The site on transcription elongation factor GreA posed a problem of mixed chemistry. Valine, leucine, phenylalanine and proline offered a nonpolar surface, but acidic and polar groups lay close beside them. A binder had to cover the hydrocarbon without stranding polar atoms away from water.

Target sequence: MEKYYLTKKGLGRIEKEHKQLISFREAKTRGETPAIWHSEDVNPEYLAFQEDMSLLEARVSEYEKILRSVELIRKPPKTRRDEVNIGATVIFSVDEQEDTFTIVGSLETNPTEGRISNESLVGSAFMGAKVGDAVEVSSPVKVVYTIMEIRYEL

Starting design, a 65-residue helical minibinder: MSPQIMYEVHKALLFVSYFLKKGMAGNPKLQEMIRLLEEIEGKNEEENKEIIKRLFQLQREIEAQ

Computed backbone of the complex, before any changes:
Amino acid sequence: MEKYYLTKKGLGRIEKEHKQLISFREAKTRGETPAIWHSEDVNPEYLAFQEDMSLLEARVSEYEKILRSVELIRKPPKTRRDEVNIGATVIFSVDEQEDTFTIVGSLETNPTEGRISNESLVGSAFMGAKVGDAVEVSSPVKVVYTIMEIRYEL
Amino acid sequence: MSPQIMYEVHKALLFVSYFLKKGMAGNPKLQEMIRLLEEIEGKNEEENKEIIKRLFQLQREIEAQ
Repeated sequence: MEKYYLTKKGLGRIEKEHKQLISFREAKTRGETPAIWHSEDVNPEYLAFQEDMSLLEARVSEYEKILRSVELIRKPPKTRRDEVNIGATVIFSVDEQEDTFTIVGSLETNPTEGRISNESLVGSAFMGAKVGDAVEVSSPVKVVYTIMEIRYEL
Repeated sequence: MSPQIMYEVHKALLFVSYFLKKGMAGNPKLQEMIRLLEEIEGKNEEENKEIIKRLFQLQREIEAQ
């Protein structure tokens, strides 16, 4: 069974998007353009969307699958905040140079903002590690990370 | 390899890790990045600088898709 880890904000976003897709499907079934654009976020170019009904139905179905299988990301108990778990922001060094990322579920990744999946190559290698641990990724190239700090800020 | 090159390798590894999870393993530019990362341990400092430049170029090309 597949689970989708989401922050509270992420779940709210998915619920909003699902509702919008339902509205679009209903309007498309009637042959109407949805009457919900009031800002640049919902502009005429977006409403000229080219999706046929089968693609829209597939998107609705995917959102419903996600919503049935959500697990909210929560801060771990204080006694377990000394190890990397989903939701952690990790400060680490690579060859004495510092970097940081936050481990999130696959639906909330953003490489520009430093959010990586707990299931990705690098993210999974960090899971369970503690401050001072050396974490190694060996393929496609060997990189060793030293964990300096773990924070839970979600 | 120098600390500066290792840092850029780490950044490229994060990029590859993200897009592999997104199901882009069939993307030929991502595959070239992986091959370049595999080669970097066997190269000298000058060769690695050229690899890093090529990794940057591939990353920009993937981001423009």

Every structure and every effect on binding described here was a computer prediction, not a measurement. Residues numbered up to 65 belong to the binder, and higher numbers to the target. Helix 1 of the binder lay across the site, while helix 2 and the following loop met the target around P140 and V141. Each step was compared with the template, the best design up to that point.

## Step 1: E41->I

Binder E41, in the loop after helix 2, rested on target V141 and hydrogen-bonded to the backbone of K142. With isoleucine there, the design ranked far lower, and no reliable binding pose emerged. A branched, nonpolar side chain may have suited this loop poorly.

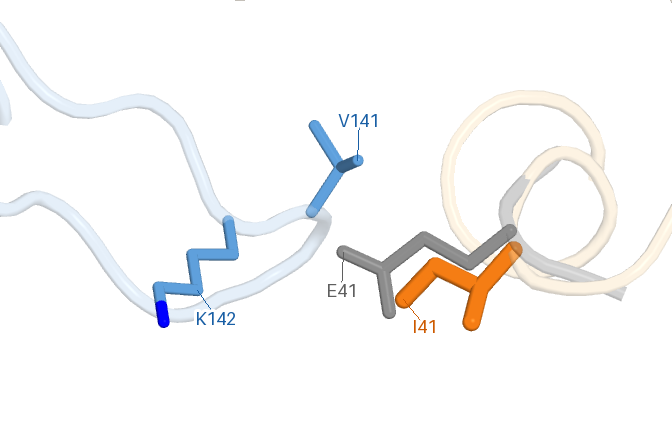
E41->I laid onto the earlier pose beside target V141 and K142, with the old side chain gray, the new one orange and target residues blue. Each close-up shows one of several predicted models, with close polar atoms joined by dashes; the description keeps to bonds found in a majority of the models.

## Step 2: E38->D

E38 on helix 2 lay against target P140. Shortening it to aspartate was computed to be strongly unfavorable, leaving the binder's placement uncertain. The charge was unchanged, so shorter reach or aspartate's weaker helix propensity was the likelier cause.

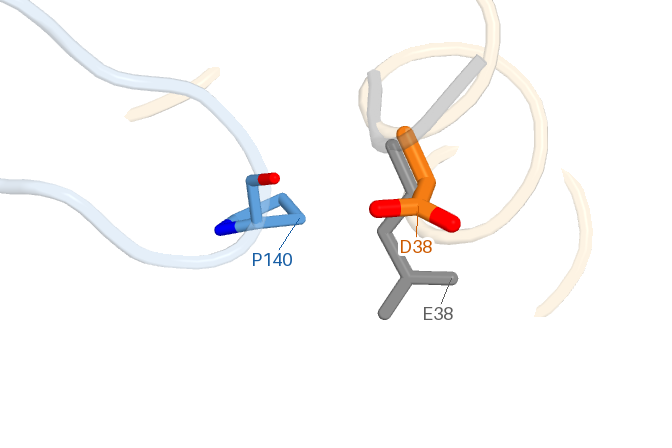
E38->D near target P140.

## Step 3: Q4->M

Q4, near the start of helix 1, only grazed target Q97. The methionine variant ranked much lower and could not be placed with confidence. So slight a contact did not explain the loss.

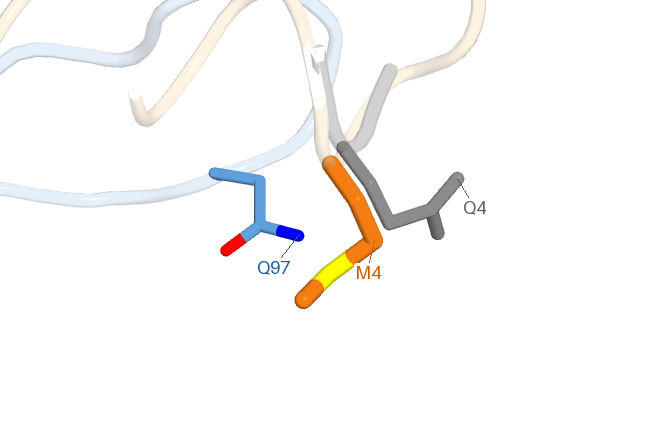
Q4->M near target Q97.

## Step 4: Y7->H/L13->I

Both positions were on helix 1: Y7 leaned on target Q97 and D99, and L13 sat among V122, V137, P140 and V143. The pair was computed to be highly unfavorable, with no dependable pose. Isoleucine's early branch might have fitted the nonpolar pocket badly, but neither substitution was tested alone.

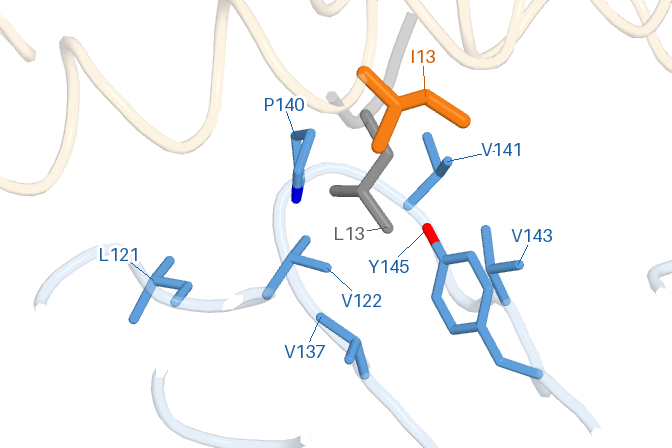
L13->I among target L121, V122, V137, P140, V141, V143 and Y145.

## Step 5: K11->P

K11, midway along helix 1, formed a salt bridge with target D99. Proline ranked far lower, and the complex was no longer well defined. It removed both the charge and a backbone NH, probably distorting the helix that carried most of the interface.

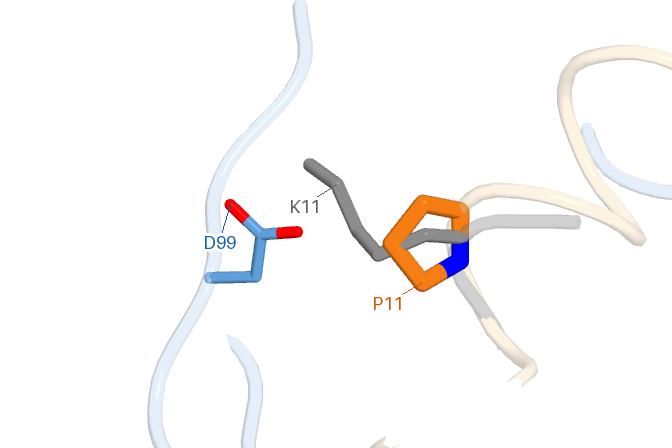
K11->P laid onto the earlier pose, beside target D99.

## Step 6: Y7->F/I52->M

Y7 lay against target Q97 and D99, whereas I52 on helix 3 had no persistent contact with the target. This design ranked far higher and became the template.

F7 kept the same neighbors, and M52 also stayed off the interface. Losing the hydroxyl may have lowered the cost of shedding water, or methionine may have settled the binder's fold. The contacts could not separate these explanations, and both substitutions were carried forward.

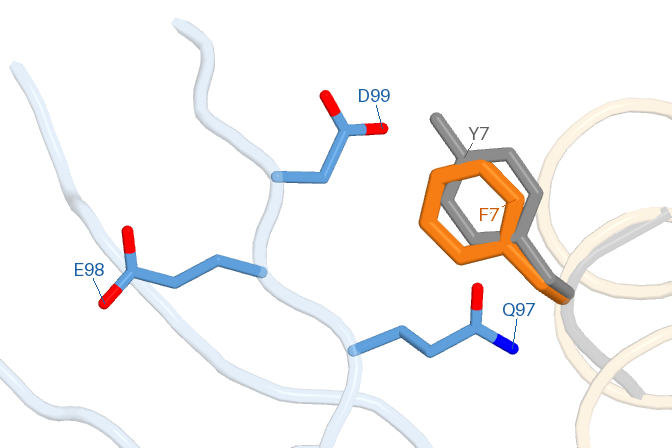
Y7->F beside target Q97, E98 and D99.

## Step 7: Q4->T/E38->F

Q4 brushed target Q97, and E38 rested on P140. Replacing both was computed to be strongly unfavorable.

T4 skimmed D95 and Q97, while F38 found no lasting partner. The binder shifted: M6 left V94 and D95 for V141, and P3 lost its backbone hydrogen bond to Q97. Both positions had also fared badly when changed singly, so either could have been responsible.

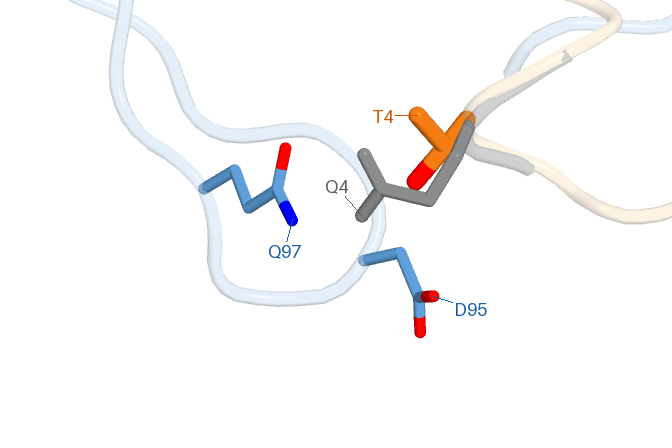
Q4->T near target D95 and Q97, with the old binder laid onto the new pose.

## Step 8: L13->Y/E41->N

L13 occupied the pocket of target V122, V137, P140 and V143, and E41 touched V141 and bonded to the K142 backbone. The variant ranked far below the template.

Y13 reached only P140, and N41 hydrogen-bonded to that proline's backbone. The binder slid, again pulling M6 off V94 and D95. Tyrosine was plausibly too large for the pocket, though asparagine's share was unknown.

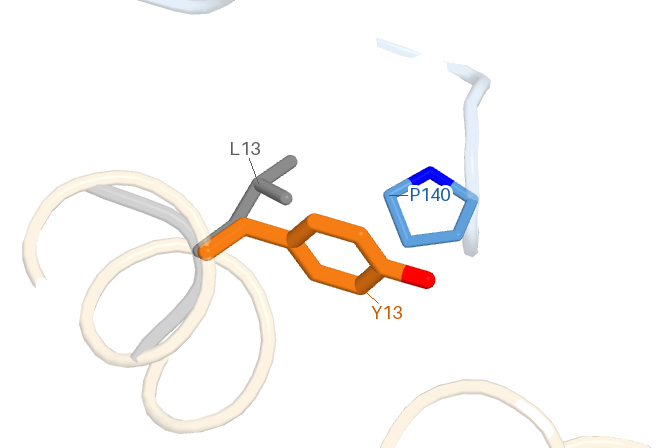
L13->Y near target P140, with the old binder laid onto the new pose.

## Step 9: Y18->H

Y18, late in helix 1, covered target loop residues T109 and P111. Histidine was computed to be favorable and entered the template.

H18 kept only the contact with P111. A smaller polar ring may have fitted this edge of the site more easily, although no new interaction accounted for the gain.

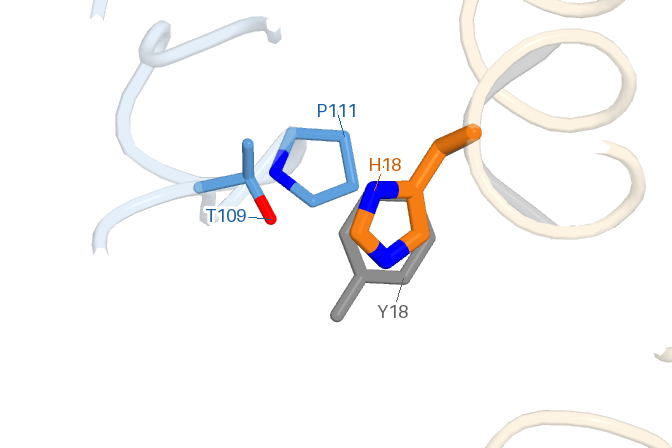
Y18->H beside target T109 and P111.

## Step 10: P3->K/M6->T

At the start of helix 1, P3 made a backbone hydrogen bond to target Q97, and M6 lay over V94, D95 and V143. The double substitution ranked about level with the template and was not kept.

K3 preserved the hydrogen bond, touched D95 and formed a salt bridge with E96, while T6 retained only D95. The added charge pair may have offset the lost nonpolar contact, or neither may have mattered much.

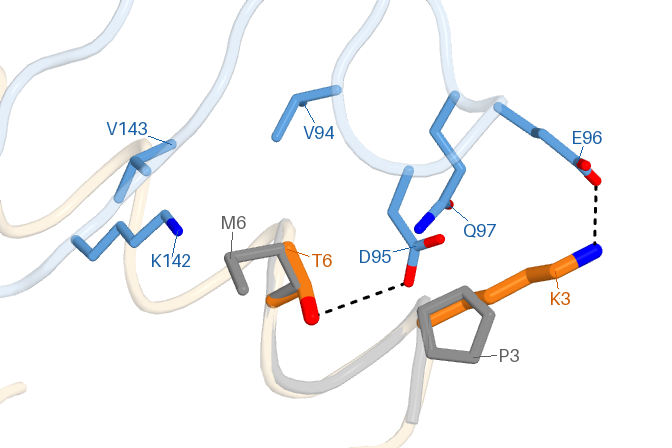
P3->K/M6->T beside target V94, D95, E96, Q97, K142 and V143.

## Step 11: S17->A

S17 on helix 1 hydrogen-bonded to the target backbone at L121 and V122. Alanine ranked far lower and yielded no trustworthy pose. Because alanine favors helices and adds no bulk, the missing hydroxyl was the likely cause: it had probably anchored the helix and satisfied backbone groups shielded from water.

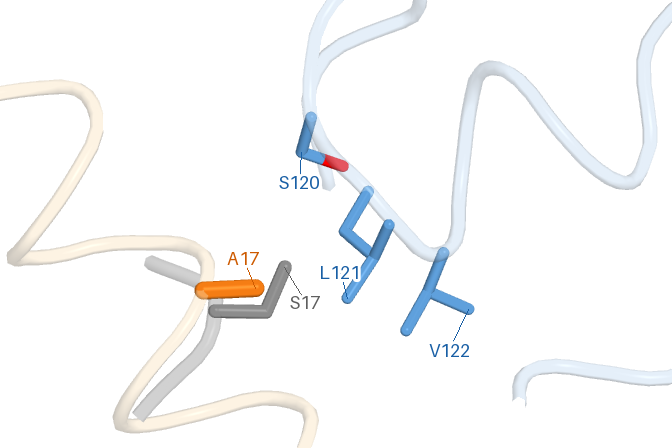
S17->A beside target S120, L121 and V122.

## Step 12: K21->E

K21, near the end of helix 1, lay along target E119 and formed a salt bridge with it. The charge reversal ranked higher and was adopted.

E21 hydrogen-bonded to S117 and nestled against S117, E119 and S120, despite the like charge of E119. Binder K22 also gained a hydrogen bond to T109, and S17 made closer contact with V122. This network apparently outweighed a salt bridge that water may already have weakened.

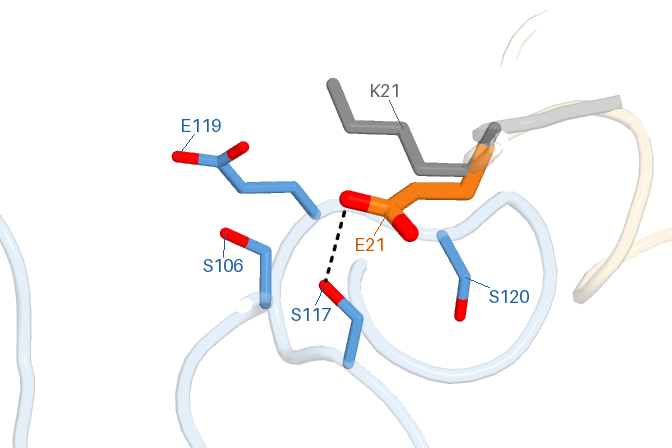
K21->E among target S106, S117, E119 and S120.

## Step 13: E41->D

E41 still touched target V141 and bonded to the K142 backbone. Aspartate was computed to be roughly neutral, so the template stood.

D41 made no sustained target contact, suggesting that those interactions were dispensable in this template. The penalty in step 1 may therefore have reflected isoleucine itself, or a more fragile starting design.

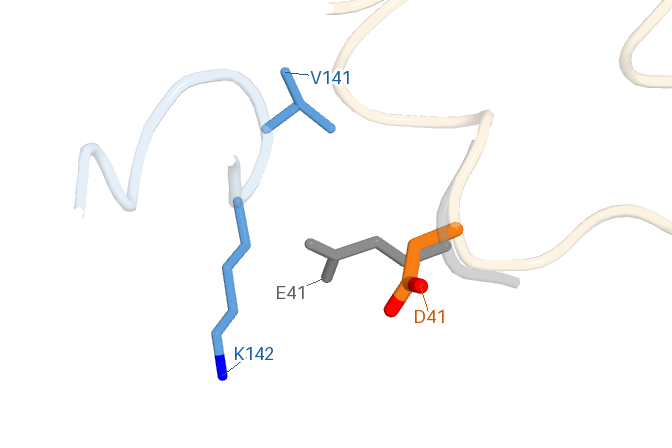
E41->D near target V141 and K142.

## Step 14: L13->F

L13 was enclosed by target V122, V137, P140 and V143. Phenylalanine there was computed to be highly unfavorable.

F13 kept those neighbors and added S139, but one helical turn away, S17 lost both its packing and its backbone hydrogen bond at V122. E21 also came off E119. The ring probably propped the helix away from its polar anchor.

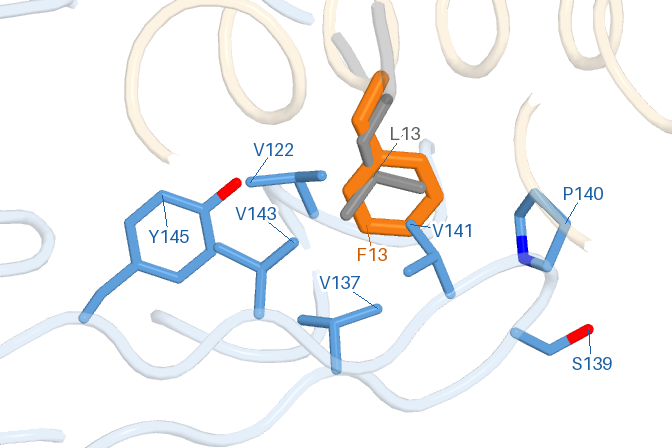
L13->F among target V122, V137, S139, P140, V141, V143 and Y145.

## Step 15: F7->W/E41->Q

F7 rested on target Q97 and D99, and E41 met V141 and the K142 backbone. The ranking was essentially unchanged, and the template was retained.

W7 spread onto V94 and E98 as well, while Q41 kept glutamate's interactions and added packing against K142. Both positions seemed to have room for variation, but the broader contact brought no predicted gain.

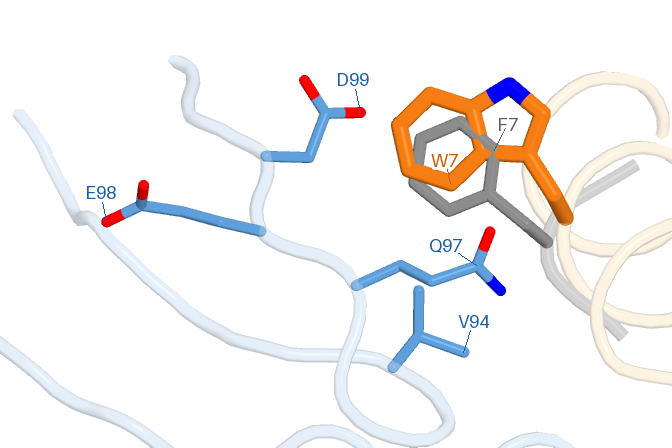
F7->W beside target V94, Q97, E98 and D99.

## Step 16: L13->W

Tryptophan replaced the leucine held between target V122, V137, P140 and V143. The design ranked much lower.

W13 touched only P140. The binder moved as it had with tyrosine, with M6 leaving V94 and D95 and P3 losing its bond to Q97. The indole was most likely too bulky to enter the pocket.

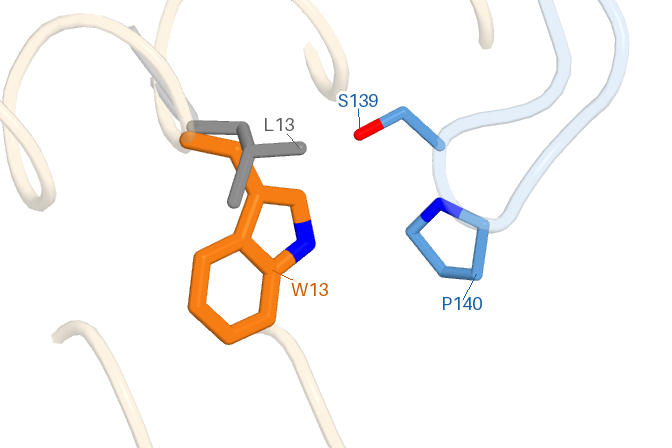
L13->W near target S139 and P140, with the old binder laid onto the new pose.

## What the predictions favored

The best design came from step 12 and carried Y7->F/Y18->H/K21->E/I52->M. It ranked far higher than the start, with a confidently predicted interface.

Final design: MSPQIMFEVHKALLFVSHFLEKGMAGNPKLQEMIRLLEEIEGKNEEENKEIMKRLFQLQREIEAQ

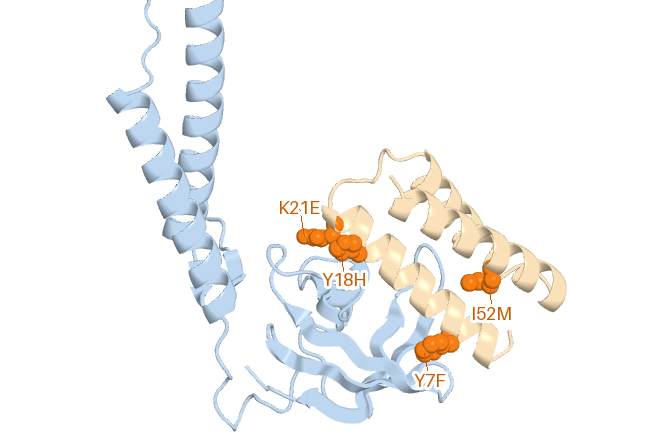
The final complex, with the target pale blue, the binder pale orange and the side chains that differ from the start as orange spheres.

The predictions favored an unbroken helix 1 with a closely fitted center: leucine at binder position 13 in the target's valine-lined pocket, and a serine hydroxyl at 17 against the L121 and V122 backbone. Around these, H10 bonded to target D99 and Y145, K11 paired with D99, L14 met F101 and V122, and V9, I34 and L37 covered P140 and V141. Of these surrounding residues, only K11 was varied.

Toward the edges, the predictions favored histidine at 18 beside target P111, glutamate at 21 beside S117 and S120, and phenylalanine at 7, which was introduced only together with M52. Glutamine at 4 and glutamate at 38 were best left alone, while position 41 tolerated aspartate or, alongside W7, glutamine. The changes to avoid were aromatic bulk at 13, loss of the hydroxyl at 17, proline in the middle of helix 1 and, at least in the starting design, isoleucine at 41.